# A minibinder against a Streptomyces carrier domain

The starting design was a 91-residue minibinder that laid two helices against a carrier domain-containing protein from Streptomyces.

Target sequence: MSSSAARGSGSDVDRIVTGHWRDTLQLDDDYEDYTFYELGGTSLTAAQLVLTLGRELGCRISVQAVADNPTLRQFRAHVLSIAAQAGA

Starting design: SSLRFHRGRRIYVRGFDKLPEEDREFLEEVFRMFLKEYREAQGDERKPERLIRMLVEFLENFLSDYPVVFRVEELDGGEIVIEFDDRKALQ

Predicted complex (target, then binder):
């Protein structure tokens, strides 16, 4: 139960964020360094993404989080930070 | 009461008190960002109307389990009215 529990929690958040990001944008790959908006996202699809993630992860994620962290790589890191703080 | 999100064009929200405070804060962010995109789309023939449809679809999903209904109306001059009401109040 040592280090794997902590990594499993972070790994689950990464997988959940990536899955909803891809589903929201209807992507066949991660495209980790393209922005949400370059991939066809809008404020409303960003709102749907953060609403879905917030409900699943049990934390509040602002729509501004997508604007401030517009690539999957950046957004995933940001959500991990929010989820870790809320879980604590 | 009305919400002012941007100079010039506005979203007027009625019945916002029908929603929990947490949901009101979230929707204020959504409306603010939507209004920016809606204003930027005003030169296109179809983008403003598509954005309104997407807003309606979003609100339908957001409220799917709530005893609250909504209406979205676009006014002359491109201002938007969003009204929330109790489902019973429509009878």
């Amino acid at each position: 139960m040592s280090s794997s529990a902590a990594r499993g929690s972070g790994s689950d958040v990464d997988r959940i964020v990536t899955g909803h990001w891809r589903d929201t944008l209807q992507l066949d790959d991660d495209y980790e360094d393209y922005t949400f908006y370059e991939l066809g996202g809008t404020s409303l699809t960003a709102a749907q993404l953060v609403l879905t993630l917030g409900r699943e992860l049990g934390c509040r994620i602002s729509v501004q989080a997508v604007a401030d962290n517009p690539t999957l790589r950046q957004f995933r890191a940001h959500v991990l930070s929010i989820a870790a703080q809320a879980g604590a | 009461s009305s919400l002012r999100f941007h100079r010039g064009r506005r979203i007027y929200v009625r019945g916002f008190d029908k929603l929990p405070e947490e949901d009101r804060e979230f929707l204020e962010e959504v409306f603010r960002m939507f209004l920016k995109e809606y204003r930027e789309a005003q030169g296109d023939e179809r983008k403003p109307e598509r954005l309104i449809r997407m807003l309606v679809e979003f609100l339908e999903n957001f409220l799917s389990d709530y005893p609250v209904v909504f209406r979205v109306e676009e006014l002359d001059g491109g201002e938007i009215v969003i009204e929330f009401d109790d489902r019973k109040a429509l009878q």

All structures and binding effects here are model predictions, and experiments might show otherwise.

From the binder's first helix, Phe26, Val30, Met33 and Phe34 covered a hydrophobic patch formed by the target's Leu44, Ala47, Val50, Leu51 and Val63. On the same helix, Glu25 formed a salt bridge with the target's Arg60, while Glu29 and Glu37 hydrogen-bonded to its Val63 backbone and Ser43, respectively. The second helix added Met54, Leu55, Phe58 and Phe62 along the target's Leu44 and Leu51.

Each mutant was made from, and compared with, the best design up to that point, called the working design. All changes refer to binder positions.

## 1. F58S

Phe58, in the binder's second helix, lay against the target's Ala47, Gln48 and Leu51. The takeaway for F58S was that predicted binding deteriorated sharply. The mutant could not be placed reliably on the target. A small, polar serine probably left bare the surface that the ring had covered. Phe58 was retained.

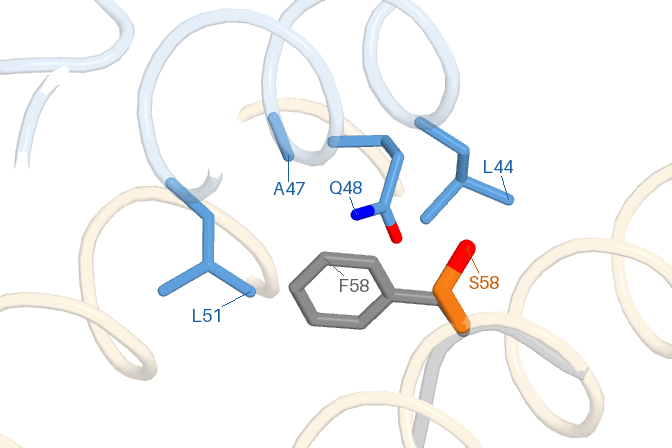
F58S laid onto the earlier design's pose near the target's Leu44, Ala47, Gln48 and Leu51, with the old side chain gray, the new one orange and target residues blue. Here and below, any dashes link polar atoms that lie close in one sampled model; some don't hold up in repeat predictions, and the text doesn't count them.

## 2. F26Y

Phe26, in the first helix, rested on the target's Val50, Leu51 and Val63. Introduced into the working design, F26Y produced a loss in predicted binding. Tyr26 kept only the Val63 contact, and the binder's Glu25 lost its salt bridge to Arg60. A hydroxyl at the ring's tip may have suited this hydrophobic spot poorly and shifted the side chain. The change was dropped.

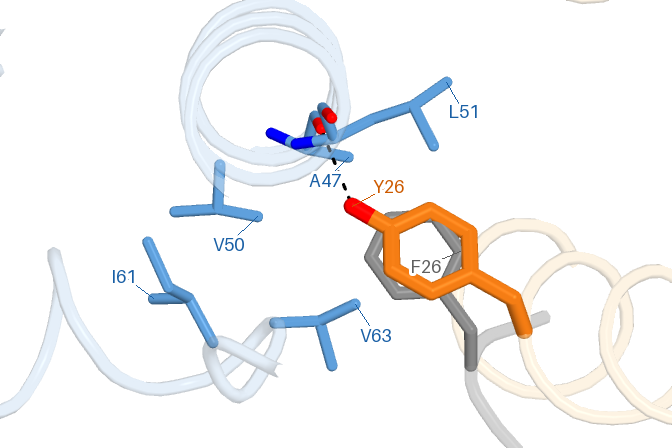
F26Y beside the target's Val50, Leu51 and Val63.

## 3. E22D

Glu22, in the first helix, only grazed the target's Arg60. With E22D, recognition of the target was expected to continue essentially unaltered. Asp22 made fuller contact with Arg60, but swapping one acid for another at the rim apparently mattered little. Glu22 stayed.

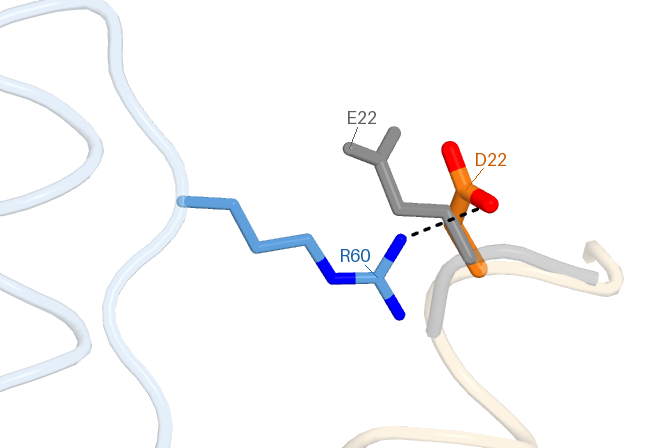
E22D beside the target's Arg60.

## 4. F58Y

This change added a hydroxyl to the binder ring lying on the target's Ala47, Gln48 and Leu51. With F58Y introduced, the computed affinity fell steeply. Tyr58 touched the same residues, although the binder's Phe34 lost contact with the target's Leu44. The contacts hardly explain so large a drop, but the hydroxyl may have been costly to bury. The mutant was set aside.

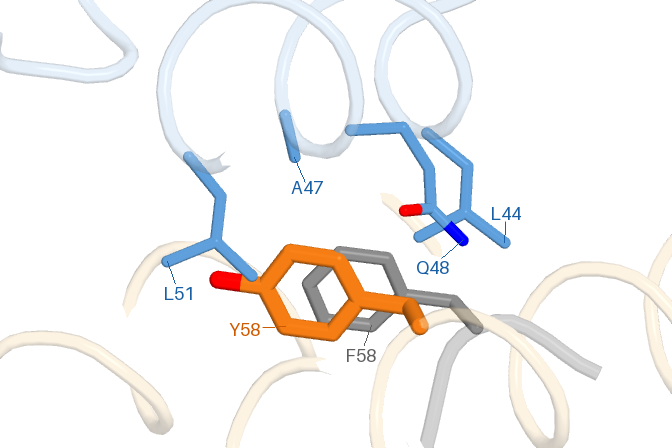
F58Y among the target's Leu44, Ala47, Gln48 and Leu51.

## 5. R50M and M54Q

Both positions lie in the second helix, where Arg50 had no lasting contact with the target and Met54 leaned on its Thr42 and Leu44. When the R50M/M54Q mutant was compared with the working design, its predicted binding was judged better.

Gln54 kept the Leu44 contact and hydrogen-bonded to Thr42, which Met50 just brushed. The binder's Leu51 also reached Thr42, and its Asn61 reached Gln48, though the Glu25 salt bridge was lost. An amide plausibly suits this border between polar and hydrophobic surface, but neither change was tested alone. Both were carried forward.

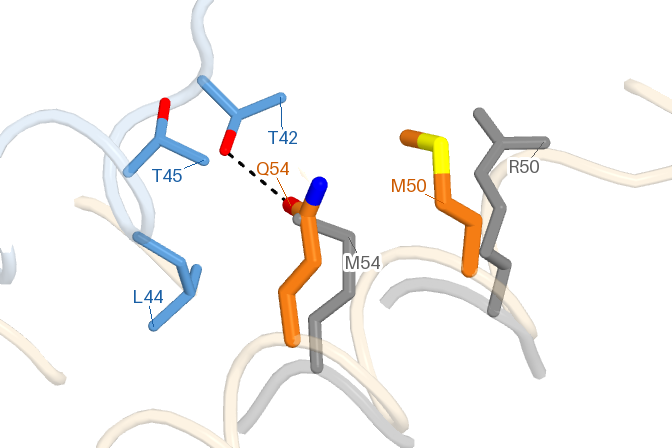
R50M and M54Q near the target's Thr42, Leu44 and Thr45.

## 6. M33F

Met33, in the first helix, touched the target's Ser43 and Val63. For M33F, the upshot was that predicted binding improved. Phe33 left Ser43 and spread across Val63, Gln64 and Ala67, while the binder's Phe26 regained contact with the target's Leu51. A broad, rigid ring probably covered this surface better than a flexible methionine. The change joined the working design.

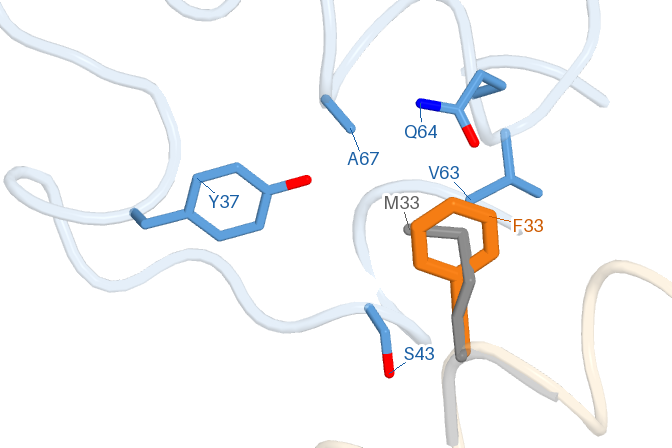
M33F near the target's Tyr37, Ser43, Val63, Gln64 and Ala67.

## 7. V30K, Q54E, N61Q and F62M

The binder's Val30 sat on the target's Ala47, and Gln54 hydrogen-bonded to Thr42. Further along the second helix, Asn61 hydrogen-bonded to the target's Gln48 and Arg55, and Phe62 touched its Leu51. Together, the changes produced a large loss in predicted binding, and no dependable complex emerged. Burying a lysine charge against Ala47 was a plausible cause, though the other changes could have contributed. None was kept.

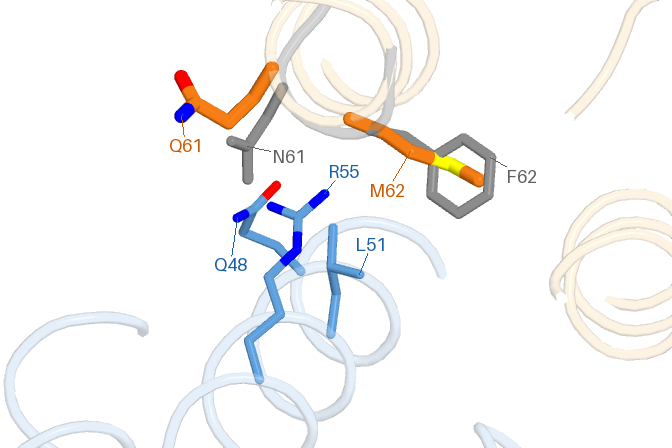
N61Q and F62M laid onto the earlier design's pose near the target's Gln48, Leu51 and Arg55.

## 8. E37K

Glu37, in the first helix, touched the target's Thr42 and hydrogen-bonded to both the backbone and side chain of Ser43. With E37K, recognition of the target was expected to deteriorate severely. The mutant's position on the target was uncertain. Ser43 begins a helix, where exposed backbone NH groups favor a carboxylate, and lysine presumably could not accept those hydrogen bonds. Glu37 remained.

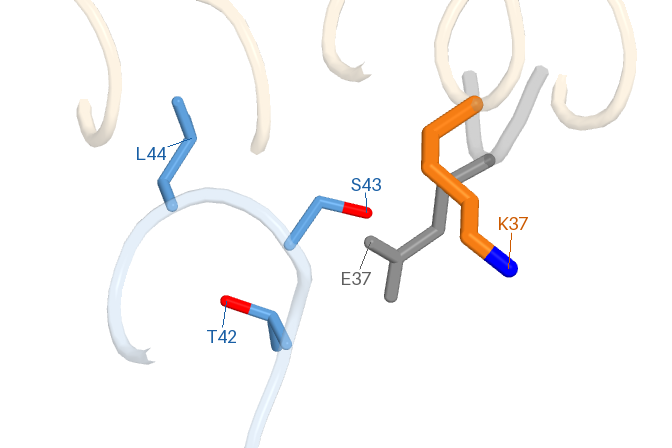
E37K beside the target's Thr42, Ser43 and Leu44.

## 9. F26W, Q42L, S64E and R87K

Phe26 contacted the target's Val50 and Leu51, whereas the binder's Gln42, Ser64 and Arg87 lay in loops with no persistent target contact. With these changes introduced, the modelled affinity rose.

Trp26 held on to Val50 and Leu51, reached Arg60 and hydrogen-bonded to the target's Ile61 backbone. The binder's Asp23 gained a salt bridge to Arg60, and its Val30 met Val63. Binder Glu29 traded hydrogen bonds to the Val63 and Gln64 backbone for one to Ser62.

The loop residues stayed clear of the target. This made tryptophan, with its broad ring and an NH able to donate a hydrogen bond, the likeliest contributor, although it was not tested alone. All four changes were carried forward.

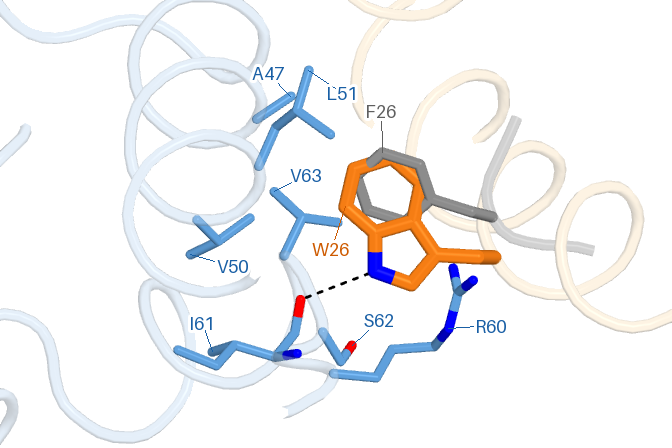
F26W near the target's Val50, Leu51, Arg60 and Ile61.

## 10. F34Y, E37N, Q54Y and F58I

The binder's Phe34 and Gln54 flanked the target's Leu44, Glu37 held Ser43, and Phe58 covered Ala47 and Leu51. This mutant's predicted binding was judged far worse than the working design's, and it settled into no trustworthy position. Losing the carboxylate at 37 and the ring at 58 may both have hurt, but their effects could not be separated from those of the new tyrosines. The set was discarded.

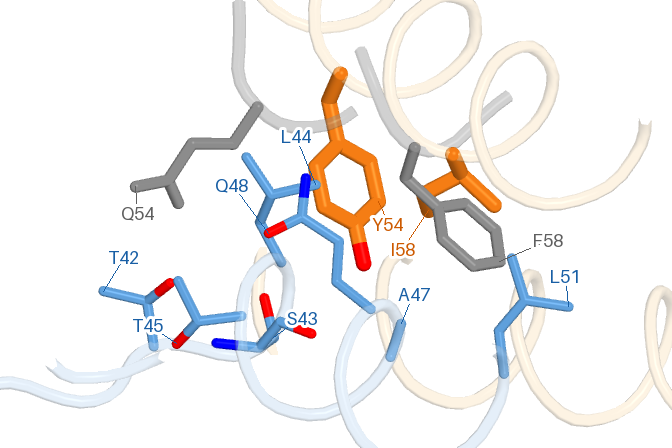
F58I and Q54Y near the target's Thr42, Leu44, Ala47 and Leu51.

## 11. E29Y, Q54I, F58Q and N61Y

The binder's Glu29, Gln54 and Asn61 hydrogen-bonded to the target's Ser62, Thr42 and Gln48/Arg55, respectively, and Phe58 lay on Ala47 and Leu51. The takeaway was that predicted binding deteriorated greatly. No reliable binding arrangement was found. The mutant put a polar group on the hydrophobic patch while replacing hydrogen-bonding side chains around it, and either could have been responsible. Nothing was carried forward.

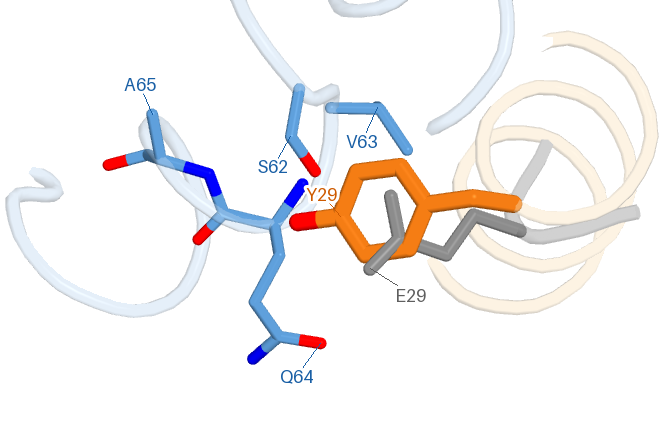
E29Y laid onto the earlier design's pose near the target's Ser62, Val63, Gln64 and Ala65.

## 12. R7I and N61S

The binder's Arg7 sat in a loop without steady target contact, while Asn61 hydrogen-bonded to the target's Gln48 and Arg55. Introduced into the working design, the pair produced essentially no net change in predicted binding. Ile7 made no lasting contact either. Ser61 kept a hydrogen bond to Gln48 and its backbone bond to Arg55, suggesting that a smaller polar residue sufficed. The working design stayed as it was.

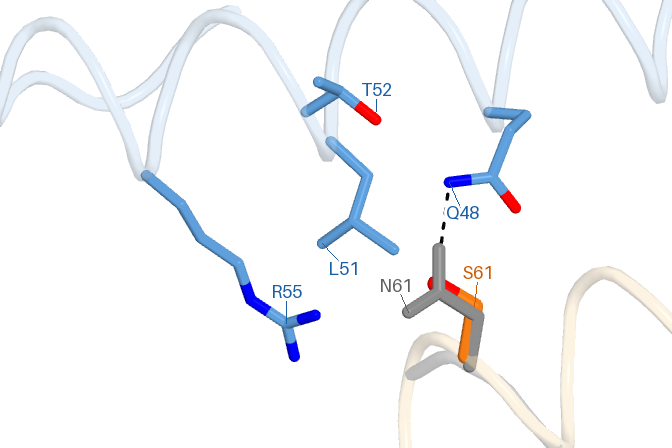
N61S near the target's Gln48, Leu51, Thr52 and Arg55.

## 13. E29K, F33L, L51V and F58I

The binder's Glu29 bonded to the target's Ser62, and Phe33 covered Val63, Gln64 and Ala67. In the second helix, binder Leu51 touched Thr42, and Phe58 covered the target's Ala47 and Leu51. With these changes, recognition was expected to deteriorate sharply.

Lys29 rested on Val63 without the hydrogen bond, Leu33 fell back to Ser43 and Val63, Val51 only skimmed Leu44, and Ile58 shifted to Leu44 and Gln48. The binder's Val30 lost Ala47 and Val63. New contacts, including a salt bridge from binder Glu64 to Arg55, apparently could not offset the thinner hydrophobic cover. The changes were dropped.

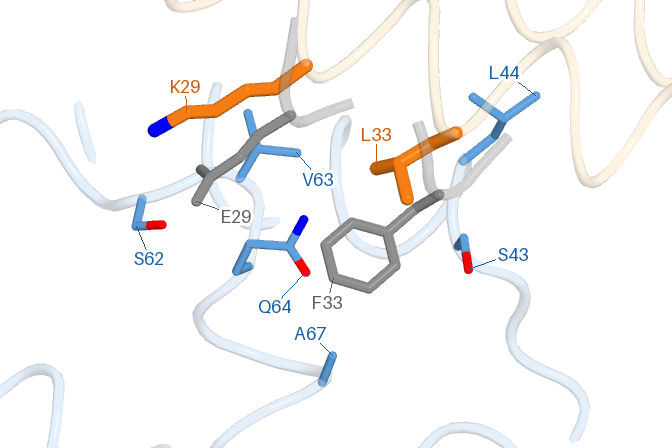
F33L and E29K near the target's Ser43, Ser62, Val63, Gln64 and Ala67.

## 14. E22Q, F33Y, N61M and F62L

The binder's Glu22 skimmed the target's Arg60, Phe33 covered Val63, Gln64 and Ala67, Asn61 bonded to Gln48 and Arg55, and Phe62 touched Leu51. With the changes introduced, the computed affinity fell.

Gln22 formed a backbone hydrogen bond to Arg60, and Leu62 kept its predecessor's contacts. Tyr33 lost Ala67 but touched Ser43 and hydrogen-bonded to Gln64. Met61 lay on the target's Gln48 and Leu51 without side-chain hydrogen bonds. The shifts at 33 and 61 were plausible causes, though neither was isolated. The mutant was not kept.

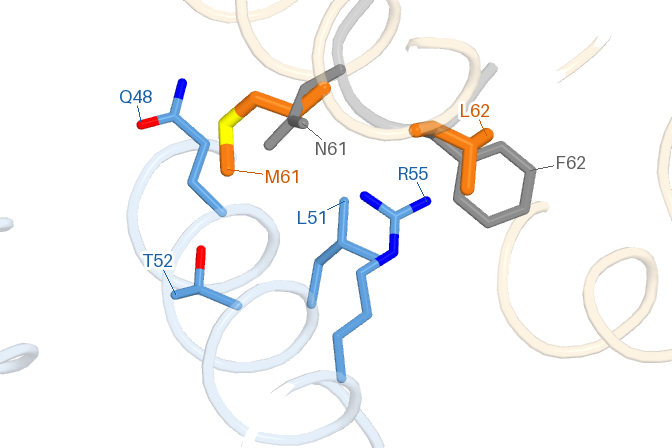
N61M and F62L near the target's Gln48, Leu51, Thr52 and Arg55.

## 15. E29I and L51P

The binder's Glu29 hydrogen-bonded to the target's Ser62, and its Leu51 touched Thr42. Against the working design, this mutant's predicted binding was judged much worse. Ile29 lay on Val63, and Pro51 scarcely reached Leu44. The binder's Trp26 exchanged Arg60 for Val63, and its Val30 lost Ala47 and Val63. Proline may have distorted the second helix, although the lost hydrogen bond could also have mattered. Neither change was adopted.

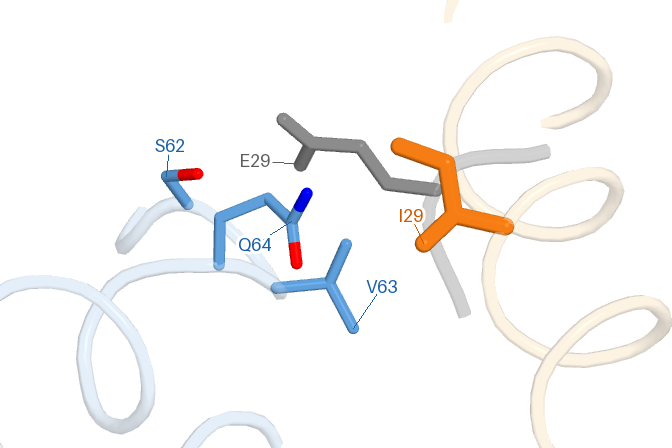
E29I near the target's Ser62, Val63 and Gln64.

## 16. W26F, V30W, F34W and F62Y

The binder's Trp26 spanned the target's Val50, Leu51, Arg60 and Ile61. Val30 sat on Ala47 and Val63, Phe34 on Leu44, and Phe62 on Leu51, with a backbone bond to Arg55. The upshot was that predicted binding deteriorated heavily.

Phe26 made hydrophobic contacts but lacked the Ile61 hydrogen bond. Trp30 reached Ser43, Trp34 left Leu44, and Tyr62 lost the Arg55 bond. The binder's Asp23 salt bridge and Glu29 hydrogen bond also disappeared. Bulky rings at 30 and 34 may have crowded the interface and displaced the helix. The set was discarded.

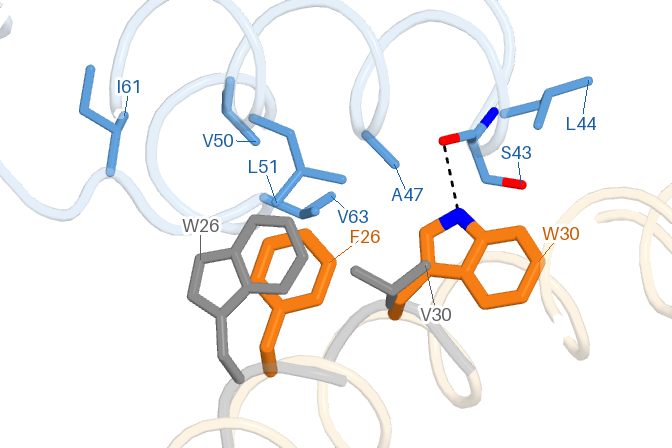
W26F and V30W near the target's Ser43, Ala47, Val50, Leu51, Ile61 and Val63.

## The final design

The best design overall was mutant 9, which carried F26W, M33F, Q42L, R50M, M54Q, S64E and R87K. It was predicted to bind far better than the starting design, with a confidently modelled interface.

Final design: SSLRFHRGRRIYVRGFDKLPEEDREWLEEVFRFFLKEYREALGDERKPEMLIRQLVEFLENFLEDYPVVFRVEELDGGEIVIEFDDKKALQ

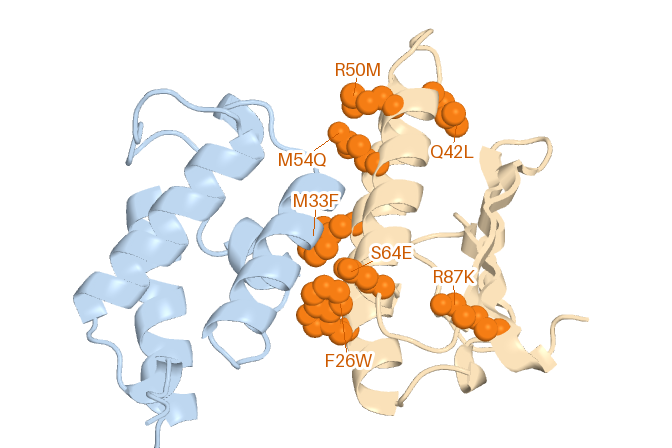
The whole final complex, with the target pale blue, the binder pale orange and side chains that differ from the start as orange spheres.

## What the target wants from a binder

The predictions favored close hydrophobic cover of the target's Leu44, Ala47, Val50, Leu51 and Val63. Single changes supported phenylalanine at binder position 58, over Ala47 and Leu51, and at 33, reaching to Ala67. Tryptophan at 26, which also bonded to the Ile61 backbone, had support only in combination, as did keeping a compact Val30 and Phe34.

Around that patch, the predictions favored polar partners, most clearly binder Glu37 at the target's Ser43. The best design also paired Gln54 with the target's Thr42, Glu29 with Ser62, Asp23 with Arg60, and Asn61 with Gln48 and Arg55. Aspartate at 22 and serine at 61 appeared to be tolerated.

The clearest things to avoid were serine or tyrosine at 58, tyrosine at 26 and lysine at 37. Charge or bulk at 30 and proline in the second helix were also suspect, though they appeared only alongside other changes.